User: The target is the hydroxyacylglutathione hydrolase GloC from Pseudomonadota, possibly just one domain of it: MYGFPNVRSFIPDRWLAQGDTVRFGNVELQVLHCPGHTPGHVVFFSDAARLAFVGDVLFKGSVGRTDFPRGDFDALMDSIRLKLWPLGDDVTFISGHGPSSTFGEERKYTPFLSGRFG

The starting binder is this nanobody: QVQLVESGGGLVQPGGSLRLSCAASGINGEILAMGWYRQAPGKQRELVARSVIGISPYYADSVKGRFTISRDNDKSTVYLQMNSLKPEDTAVYYCNIFEIDPGTGSLSLSWGQGTQVTVSS

Co-folded model of the target and the binder:
């Protein structure tokens, strides 16, 4: 998972499922299955720190690409709306590359995500 | 072992100001995020402000425009400047630091013991 620190690389994303937890150091992360960029993409969430490692699901001002052969834009939007937004607007996310943001900022102001027209 | 010490709390009248400090020692990794949380009696702890390297700080809606988080570049110290204080800001304020070891990816979340802020006439 690009953007997530190397945490003993023999726990691949495709073996983690929604609702699993993993521990790295003294930090417990919840696993959220967030397909769309790839079918097996997961996000890691620390409720204690209100931080999420979202890989290539969400970026400041955009979302992950879905035009690769196994991409699925509707699945990606469902992942963001149904899995990420409920975690709270205060959650800061760290993307696989590029700058971080919060779920609240992106939900309110990013095209495709804001619902400004709908 | 990371140690965090908050200071700067106290009793202040509505409309007043306080500046909280959180001094960190024993940091071995890179600091990914530093945050201020608060917990009033009988309530859940809530995130007030957070600094993450490379982006503008986050502030809870209840404190935007009144509170400012900042960091000393030469020290592992984070500050919370609290202006225009209201009785509903009364709480124990905690800092935390989220670290990452860039070589191993190991993560560490450390909390301070808290400092009391009381806003009362």
């Amino acid at each position: 998972m690009y953007g997530f620190p190397n945490v003993r690389s023999f726990i691949p994303d495709r073996w983690l499922a929604q609702g699993d937890t993993v521990r790295f150091g003294n930090v417990e992360l919840q696993v959220l299955h967030c397909p769309g960029h790839t079918p097996g993409h997961v996000v890691f969430f620390s409720d204690a720190a209100r931080l999420a490692f979202v890989g290539d699901v969400l970026f400041k001002g955009s979302v992950g690409r879905t035009d690769f052969p196994r991409g699925d834009f509707d699945a990606l939007m469902d992942s963001i709306r149904l899995k990420l937004w409920p975690l709270g607007d205060d959650v800061t996310f760290i993307s696989g590359h590029g700058p971080s943001s919060t779920f609240g900022e992106e939900r309110k102001y990013t095209p495709f995500l804001s619902g400004r027209f709908g | 072992q990371v140690q965090l010490v908050e200071s700067g709390g106290g009793l202040v009248q509505p409309g007043g100001s306080l500046r909280l400090s959180c001094a960190a020692s024993g940091i071995n990794g890179e600091i990914l995020a530093m945050g201020w949380y608060r917990q009033a009696p009988g309530k859940q702890r809530e995130l007030v402000a957070r600094s993450v390297i490379g982006i503008s700080p986050y502030y809870a809606d209840s404190v935007k425009g009144r509170f400012t988080i900042s960091r000393d570049n030469d020290k592992s110290t984070v500050y919370l400047q609290m202006n225009s204080l209201k009785p509903e800001d009364t709480a124990v304020y905690y800092c935390n630091i989220f670290e990452i070891d860039p070589g191993t990816g190991s993560l560490s979340l450390s909390w301070g013991q808290g400092t009391q802020v009381t806003v009362s006439s």

How does it sit?

Advisor: All structures and binding effects here are computed, not measured. Numbering is sequential along each chain, not an antibody scheme. In CDR3, Phe98 and Leu107 cover a hydrophobic patch on the target that includes Phe24, Val27, Leu51 and Phe53, and Leu32 of CDR1 joins them at Phe53. CDR2 lies along the target's Asp90, Thr92 and Ser100, while framework Tyr37 hydrogen-bonds to the backbone of its Ala49.

User: The first step is L32M/F98L/L107R. Leu32 touches the target's Phe53, Phe98 its Val27, Ala49, Leu51 and Phe53, and Leu107 its Phe24, Asn26 and Val27. What's the predicted effect on binding?

Advisor: Strongly negative, with no reliable pose. Losing an aromatic ring and putting charge on a greasy patch could both hurt, but the swaps can't be separated. The start remains the incumbent, the best design so far.

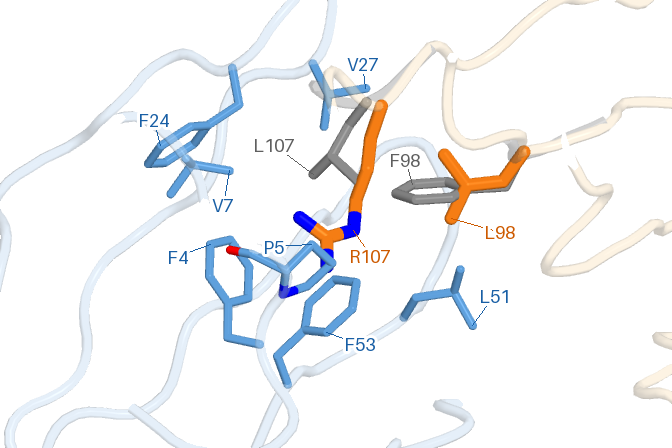
L107R and F98L laid onto the earlier pose near target Phe24, Val27 and Phe53, with old side chains gray, new ones orange and target residues blue. In every panel, a dashed line is a polar contact in that particular model; a bond that most other predictions lack is treated as absent in the text.

User: Take R50F/Y58H/G105Q. The binder's Arg50 hydrogen-bonds to the target's Thr92 and the backbone of its Ala49, Arg50 and Asp90. Tyr58 rests on target Asp90 and Thr102, and Gly105 grazes Pro5 and Asn6. Is binding predicted to improve?

Advisor: No, it falls, and the variant is dropped. The pose is uncertain, though phenylalanine could not supply arginine's hydrogen bonds.

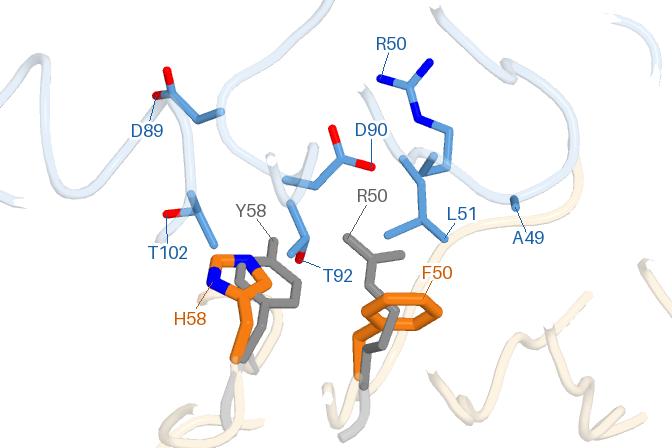
R50F and Y58H laid onto the earlier pose near target Ala49, Asp90 and Thr92.

User: Would F98L/I100V/S106T mature predicted affinity? Phe98 sits on the hydrophobic patch, Ile100 touches the target's Pro5, and Ser106 brushes its Gly25.

Advisor: No, it erodes it, without a dependable pose, so the start stays. F98L recurs here, which makes it a suspect without isolating it.

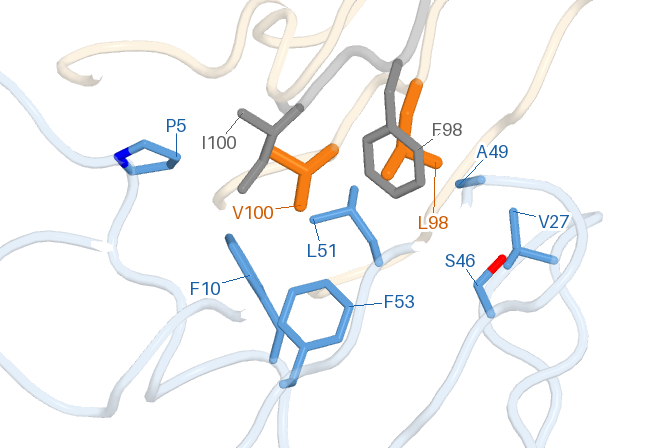
F98L and I100V near target Pro5, Val27 and Phe53.

User: G105R alone replaces the CDR3 glycine grazing the target's Pro5 and Asn6. Is predicted binding diminished?

Advisor: No, it is enhanced, giving a new incumbent. Arg105 hydrogen-bonds to the target's Ser9 backbone and lies against its Phe10, which Ile100 and Leu107 now reach too. The long side chain probably brings that helix into the interface.

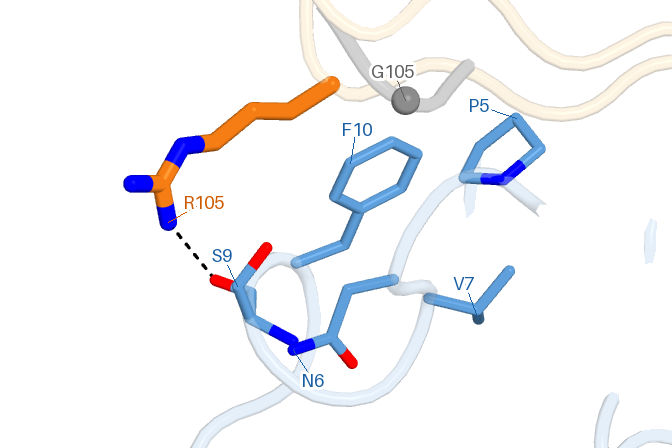
G105R near target Ser9 and Phe10.

User: Leu107 now touches the target's Phe10, Phe24 and Val27. What does L107M do to predicted binding?

Advisor: It improves it and is carried forward. Met107 keeps those partners and adds the target's Val7 and Leu29. A longer, flexible, unbranched side chain seems to reach further into the patch.

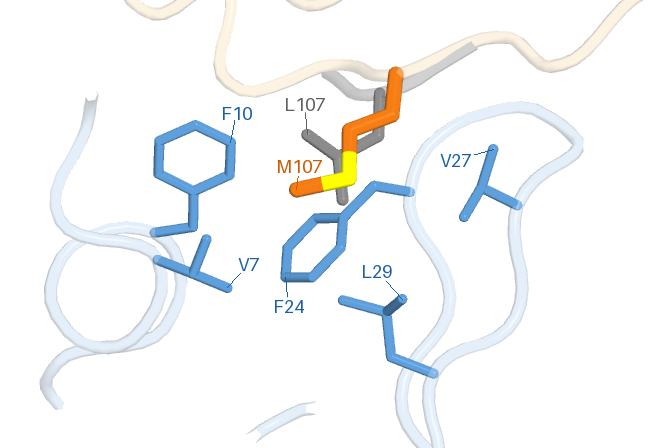
L107M among target Val7, Phe10, Phe24, Val27 and Leu29.

User: Does I55V/M107L/S108N enhance modelled binding? Ile55 touches the target's Ser100, Met107 fills that patch, and Ser108 skims its Asn26 and Val27.

Advisor: No, it is about unchanged, and the incumbent stays. Leu107 loses the target's Val7 but bonds backbone to backbone with Asn26, Asn108 also hydrogen-bonds to Asn26, and Val55 adds Thr92 and Ser101. Gains and losses may cancel.

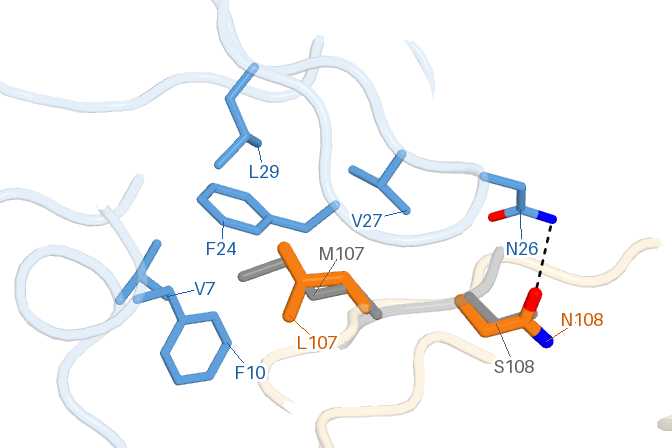
M107L and S108N near target Val7, Asn26 and Val27.

User: Consider R50N/I100V/S106N. The binder's Arg50 hydrogen-bonds to the target's Arg50, Asp90 and Thr92, Ile100 touches its Pro5 and Phe10, and Ser106 is just within reach of Phe10 and Phe24. Does predicted affinity mature?

Advisor: Yes, and this becomes the incumbent. Asn50 makes only light contact, but framework Leu47 settles on the target's Arg50 and Asp90, and Tyr37 bonds to its Ala48 backbone. Val100 meets target Phe4, and Asn106 bonds to the Gly25 backbone. A smaller residue 50 may let the framework approach, though no swap can take sole credit.

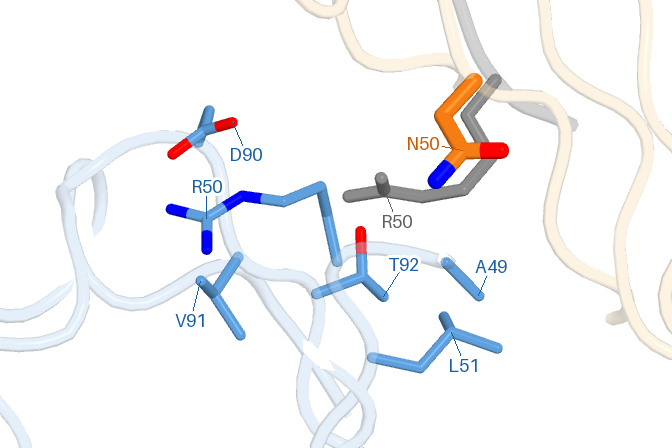
R50N near target Arg50, Asp90 and Thr92.

User: Asn96 in CDR3 hardly reaches the target's Ala48 and Ala49. Does N96Y diminish predicted binding?

Advisor: Yes, so it is dropped. Tyr96 only skims Ala49. Despite gains elsewhere, Tyr37 loses its bond to the target's Ala49, Leu47 leaves Asp90 and Tyr58 leaves Thr102. The bulky ring may shift the binder's seating.

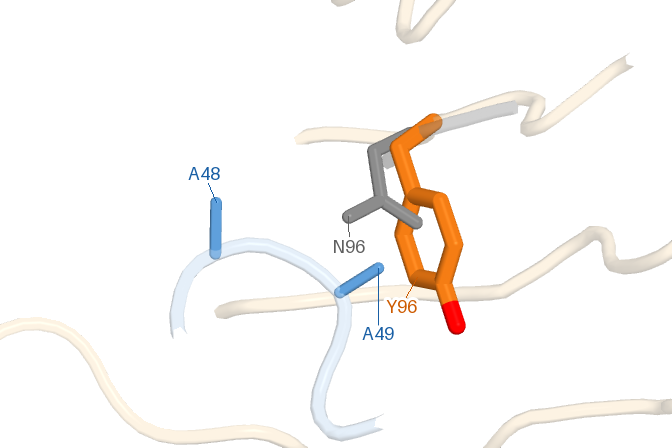
N96Y beside target Ala48 and Ala49.

User: In N50V/R105L/L109M, Asn50 starts lightly against the target's Leu51 and Thr92, and Arg105 on its Pro5. Leu109 covers target Ala48 and Ala49, with a backbone bond to Asn26. What's the predicted effect?

Advisor: Sharply negative, and the incumbent stands. No trustworthy pose emerges, so contacts can't assign the blame.

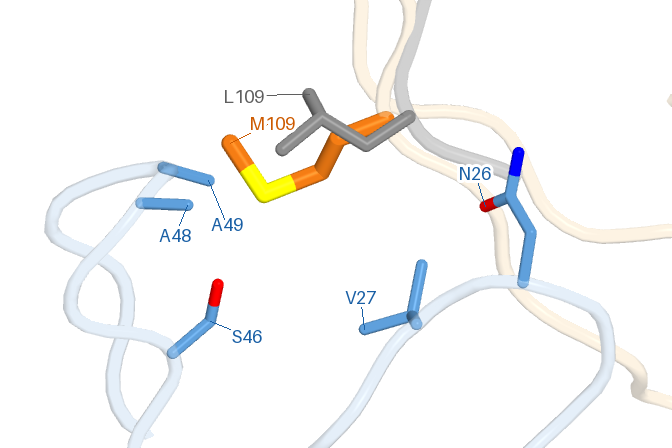
L109M laid onto the earlier pose near target Asn26, Ala48 and Ala49.

User: Val52 in CDR2 rests on the target's Thr92. Does V52S enhance predicted binding?

Advisor: No, it reduces it, and valine stays. Ser52 scarcely reaches Thr92, and a new hydrogen bond from Asn50 to that threonine doesn't compensate. Valine's methyl groups probably provide useful nonpolar cover.

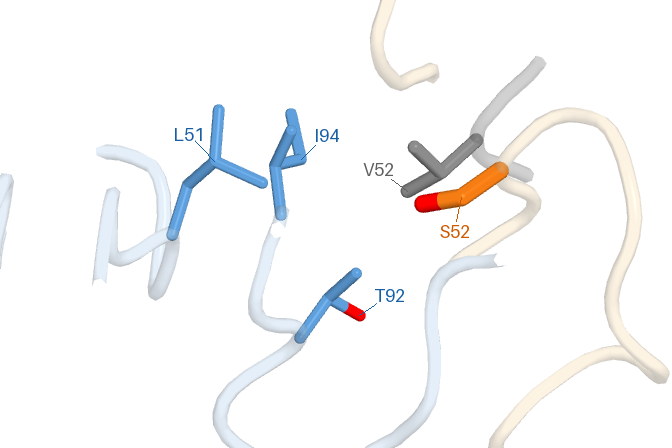
V52S near target Leu51, Thr92 and Ile94.

User: Would N50V/I53K/I55Y mature computed affinity? Asn50 makes its light contacts, Ile53 has no consistent partner, and Ile55 touches the target's Ser100.

Advisor: No, it erodes it severely and is discarded. With no credible pose, the cause is unclear, although N50V appears in a second large loss.

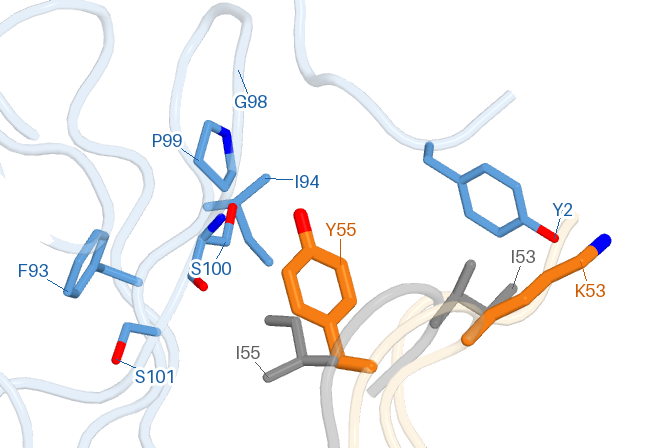
I55Y and I53K laid onto the earlier pose near target Tyr2, Pro99 and Ser100.

User: With P102S/N106S/S108N, is predicted binding diminished? Pro102 has no steady partner, Asn106 bonds to the target's Gly25 backbone, and Ser108 skims its Asn26 and Val27.

Advisor: No, it is enhanced, and all three swaps carry forward. Ser102 meets the target's Phe10, Asn108 hydrogen-bonds to Asn26, and Met107 trades Phe53 for Val7. Ser106 gives up the Gly25 bond. Removing proline may let CDR3 settle, but the contributions aren't separable.

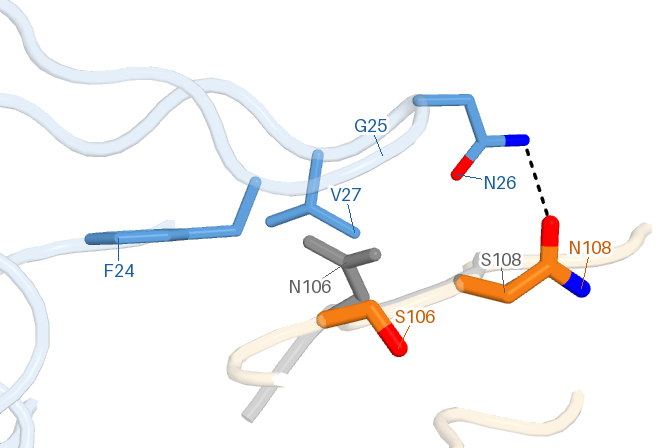
N106S and S108N near target Gly25 and Asn26.

User: What's the predicted effect of L109M alone? Leu109 covers the target's Ala48 and Ala49 and bonds through its backbone to Asn26.

Advisor: Negative, so leucine stays. Met109 keeps the same contacts, which leaves the loss largely unexplained. Met107 does slip from the target's Val7 toward Phe53, hinting at a loop shift.

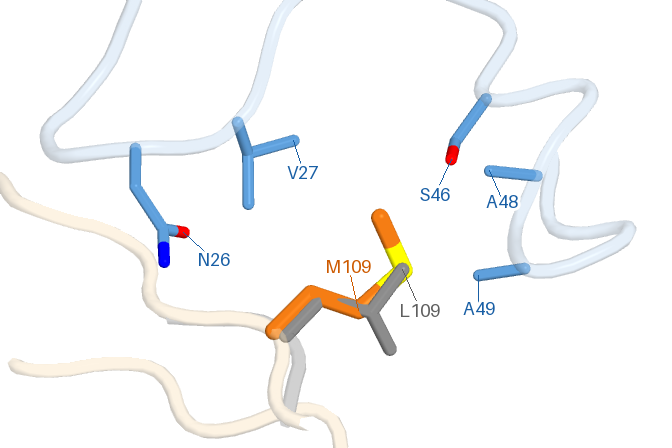
L109M near target Asn26, Ala48 and Ala49.

User: Tyr58 in CDR2 lies on the target's Asp90 and Thr102. Does Y58E enhance modelled binding?

Advisor: No, it reduces it greatly and is dropped. The binder adopts a different pose, with Glu58 hydrogen-bonding to the target's Asn26. Losing the ring and placing negative charge beside Asp90 plausibly disfavors the original seating.

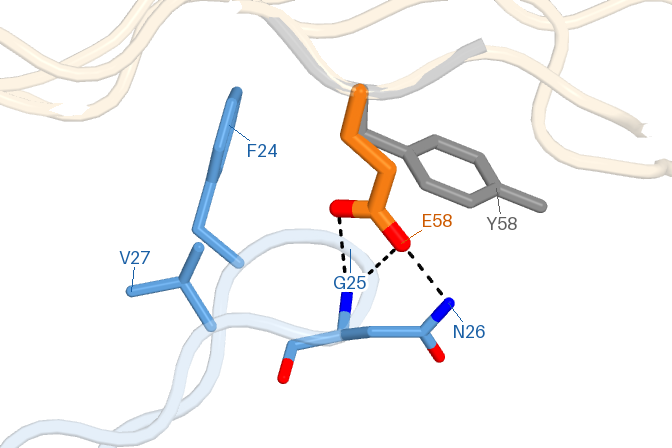
Y58E near target Gly25 and Asn26, with the old binder laid onto the new pose.

User: Ile53 in CDR2 now touches the target's Tyr2. Would I53L mature predicted affinity?

Advisor: No, it stays about flat, and the incumbent holds. Leu53 only brushes the target's Phe4, suggesting the Tyr2 contact contributes little.

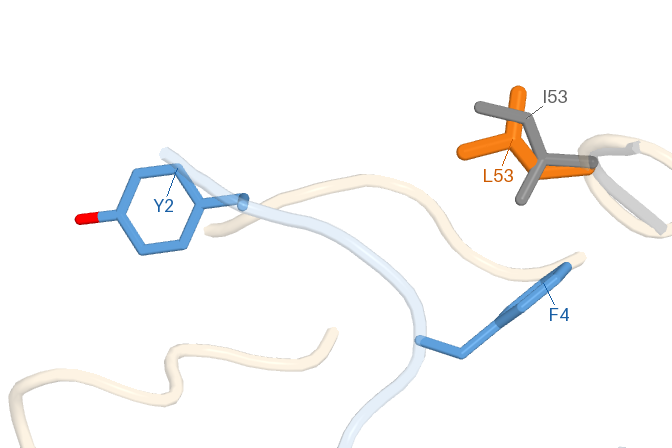
I53L near target Tyr2 and Phe4.

User: Asn50 lightly touches the target's Ala49, Arg50, Leu51 and Thr92. Does N50L diminish predicted binding?

Advisor: Yes, heavily, so asparagine stays. The pose changes, leaving Leu50 loosely near the target's Phe24 through Val27. The original site offers polar backbone groups and a hydroxyl, which probably suit arginine or asparagine better. That also fits the losses in variants carrying phenylalanine or valine here.

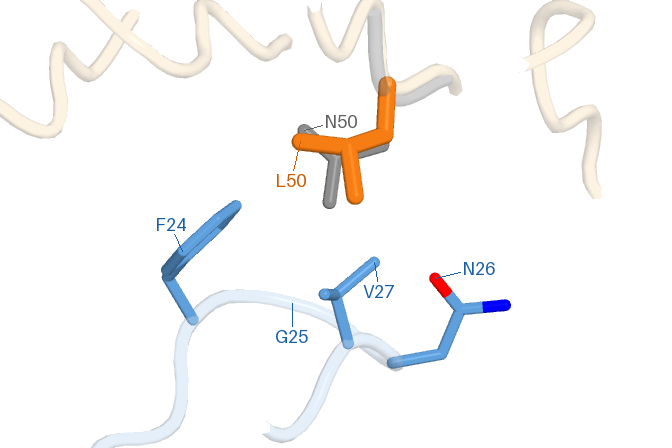
N50L near target Phe24, Asn26 and Val27, with the old binder laid onto the new pose.

User: Phe98 covers the target's Val27, Ala49, Leu51 and Phe53. What's the predicted effect of F98W?

Advisor: Strongly negative, and it is not kept. Trp98 adds the target's Leu29 and Ser46, but Met107 loses Val7 and Leu29, and Tyr58 loses Thr102. The larger ring seems to crowd its neighbor out of their shared patch.

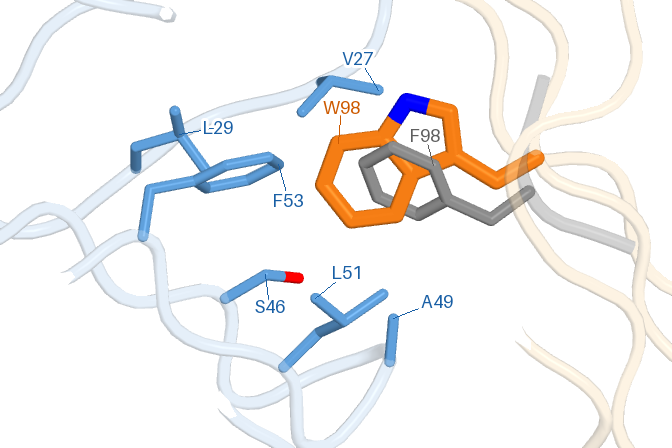
F98W among target Val27, Leu29, Ser46 and Phe53.

User: Does F98Y/R105V/S106D enhance predicted binding? Phe98 has those same partners, Arg105 lies on the target's Phe10, and Ser106 grazes its Phe10 and Phe24.

Advisor: No, it falls steeply, leaving the incumbent in place. Tyr98 loses the target's Phe53, Val105 touches Phe10 and Phe24, Asp106 skims Gly25, and Met107 loses Val7 and Phe10. A hydroxyl may fit the nonpolar patch poorly, but any of the swaps could contribute.

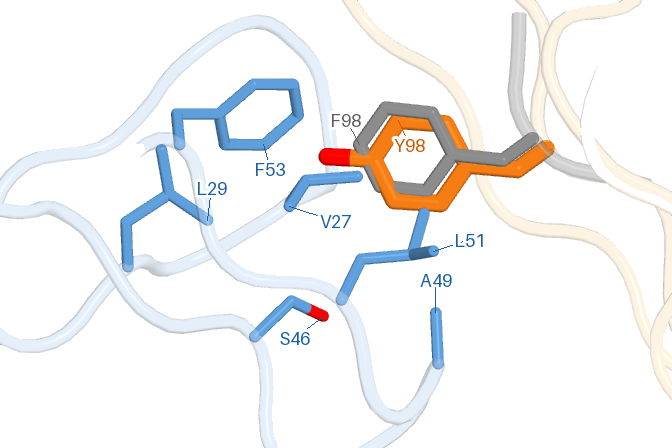
F98Y near target Val27, Leu51 and Phe53.

User: Would I53K alone mature predicted affinity? Ile53 touches the target's Tyr2.

Advisor: No, it is essentially level, so isoleucine stays. Lys53 lies against the target's Phe4. This position seems tolerant, which points to N50V or I55Y in the earlier triple swap.

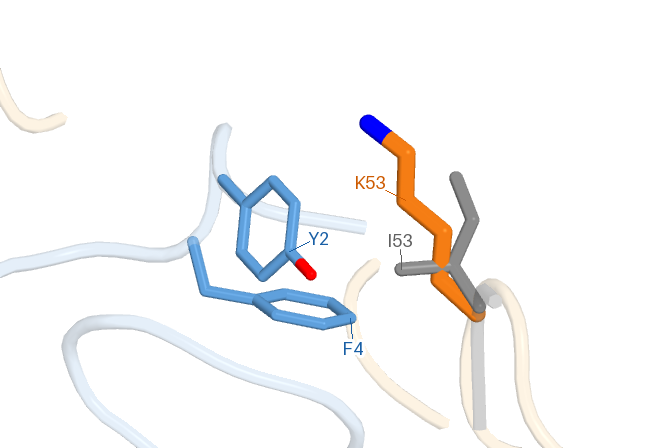
I53K near target Tyr2 and Phe4.

User: Which design comes out best overall?

Advisor: The one carrying R50N/I100V/P102S/G105R/L107M/S108N. It is predicted to bind far better than the start, with a confidently modelled interface: QVQLVESGGGLVQPGGSLRLSCAASGINGEILAMGWYRQAPGKQRELVANSVIGISPYYADSVKGRFTISRDNDKSTVYLQMNSLKPEDTAVYYCNIFEVDSGTRSMNLSWGQGTQVTVSS

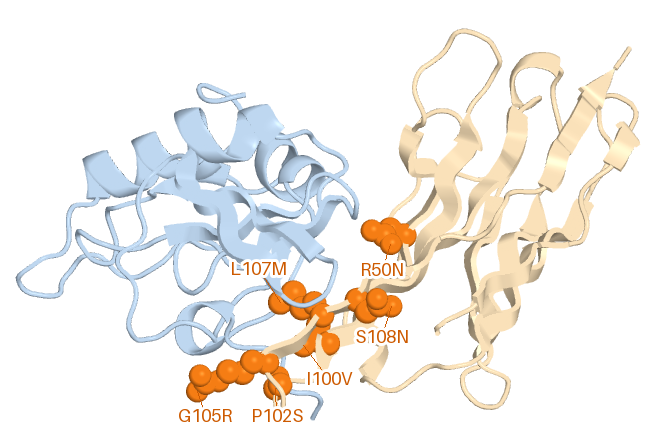
The whole final complex, with the target pale blue, the binder pale orange and side chains that differ from the start as orange spheres.

User: What does this target want from a binder?

Advisor: The predictions favor closely fitted hydrophobic side chains on its nonpolar patch: Phe98 over the target's Val27, Leu51 and Phe53, and flexible Met107 spanning its Val7, Phe10, Phe24 and Leu29. They favor the long Arg105 against target Phe10 and Leu109 over Ala48 and Ala49. Hydrogen bonds line the edge, from Asn108 and the Leu109 backbone to target Asn26, and from Tyr37 to the target's backbone.

In CDR2, they favor a polar residue at 50, nonpolar Val52 on the target's Thr92, and aromatic Tyr58 over its Asp90 and Thr102, while position 53 accepts leucine or lysine. They disfavor extra bulk at 96 or 98, a hydrophobic residue at 50, serine at 52, negative charge at 58 and methionine at 109. An added contact can be a poor trade when it displaces its neighbors.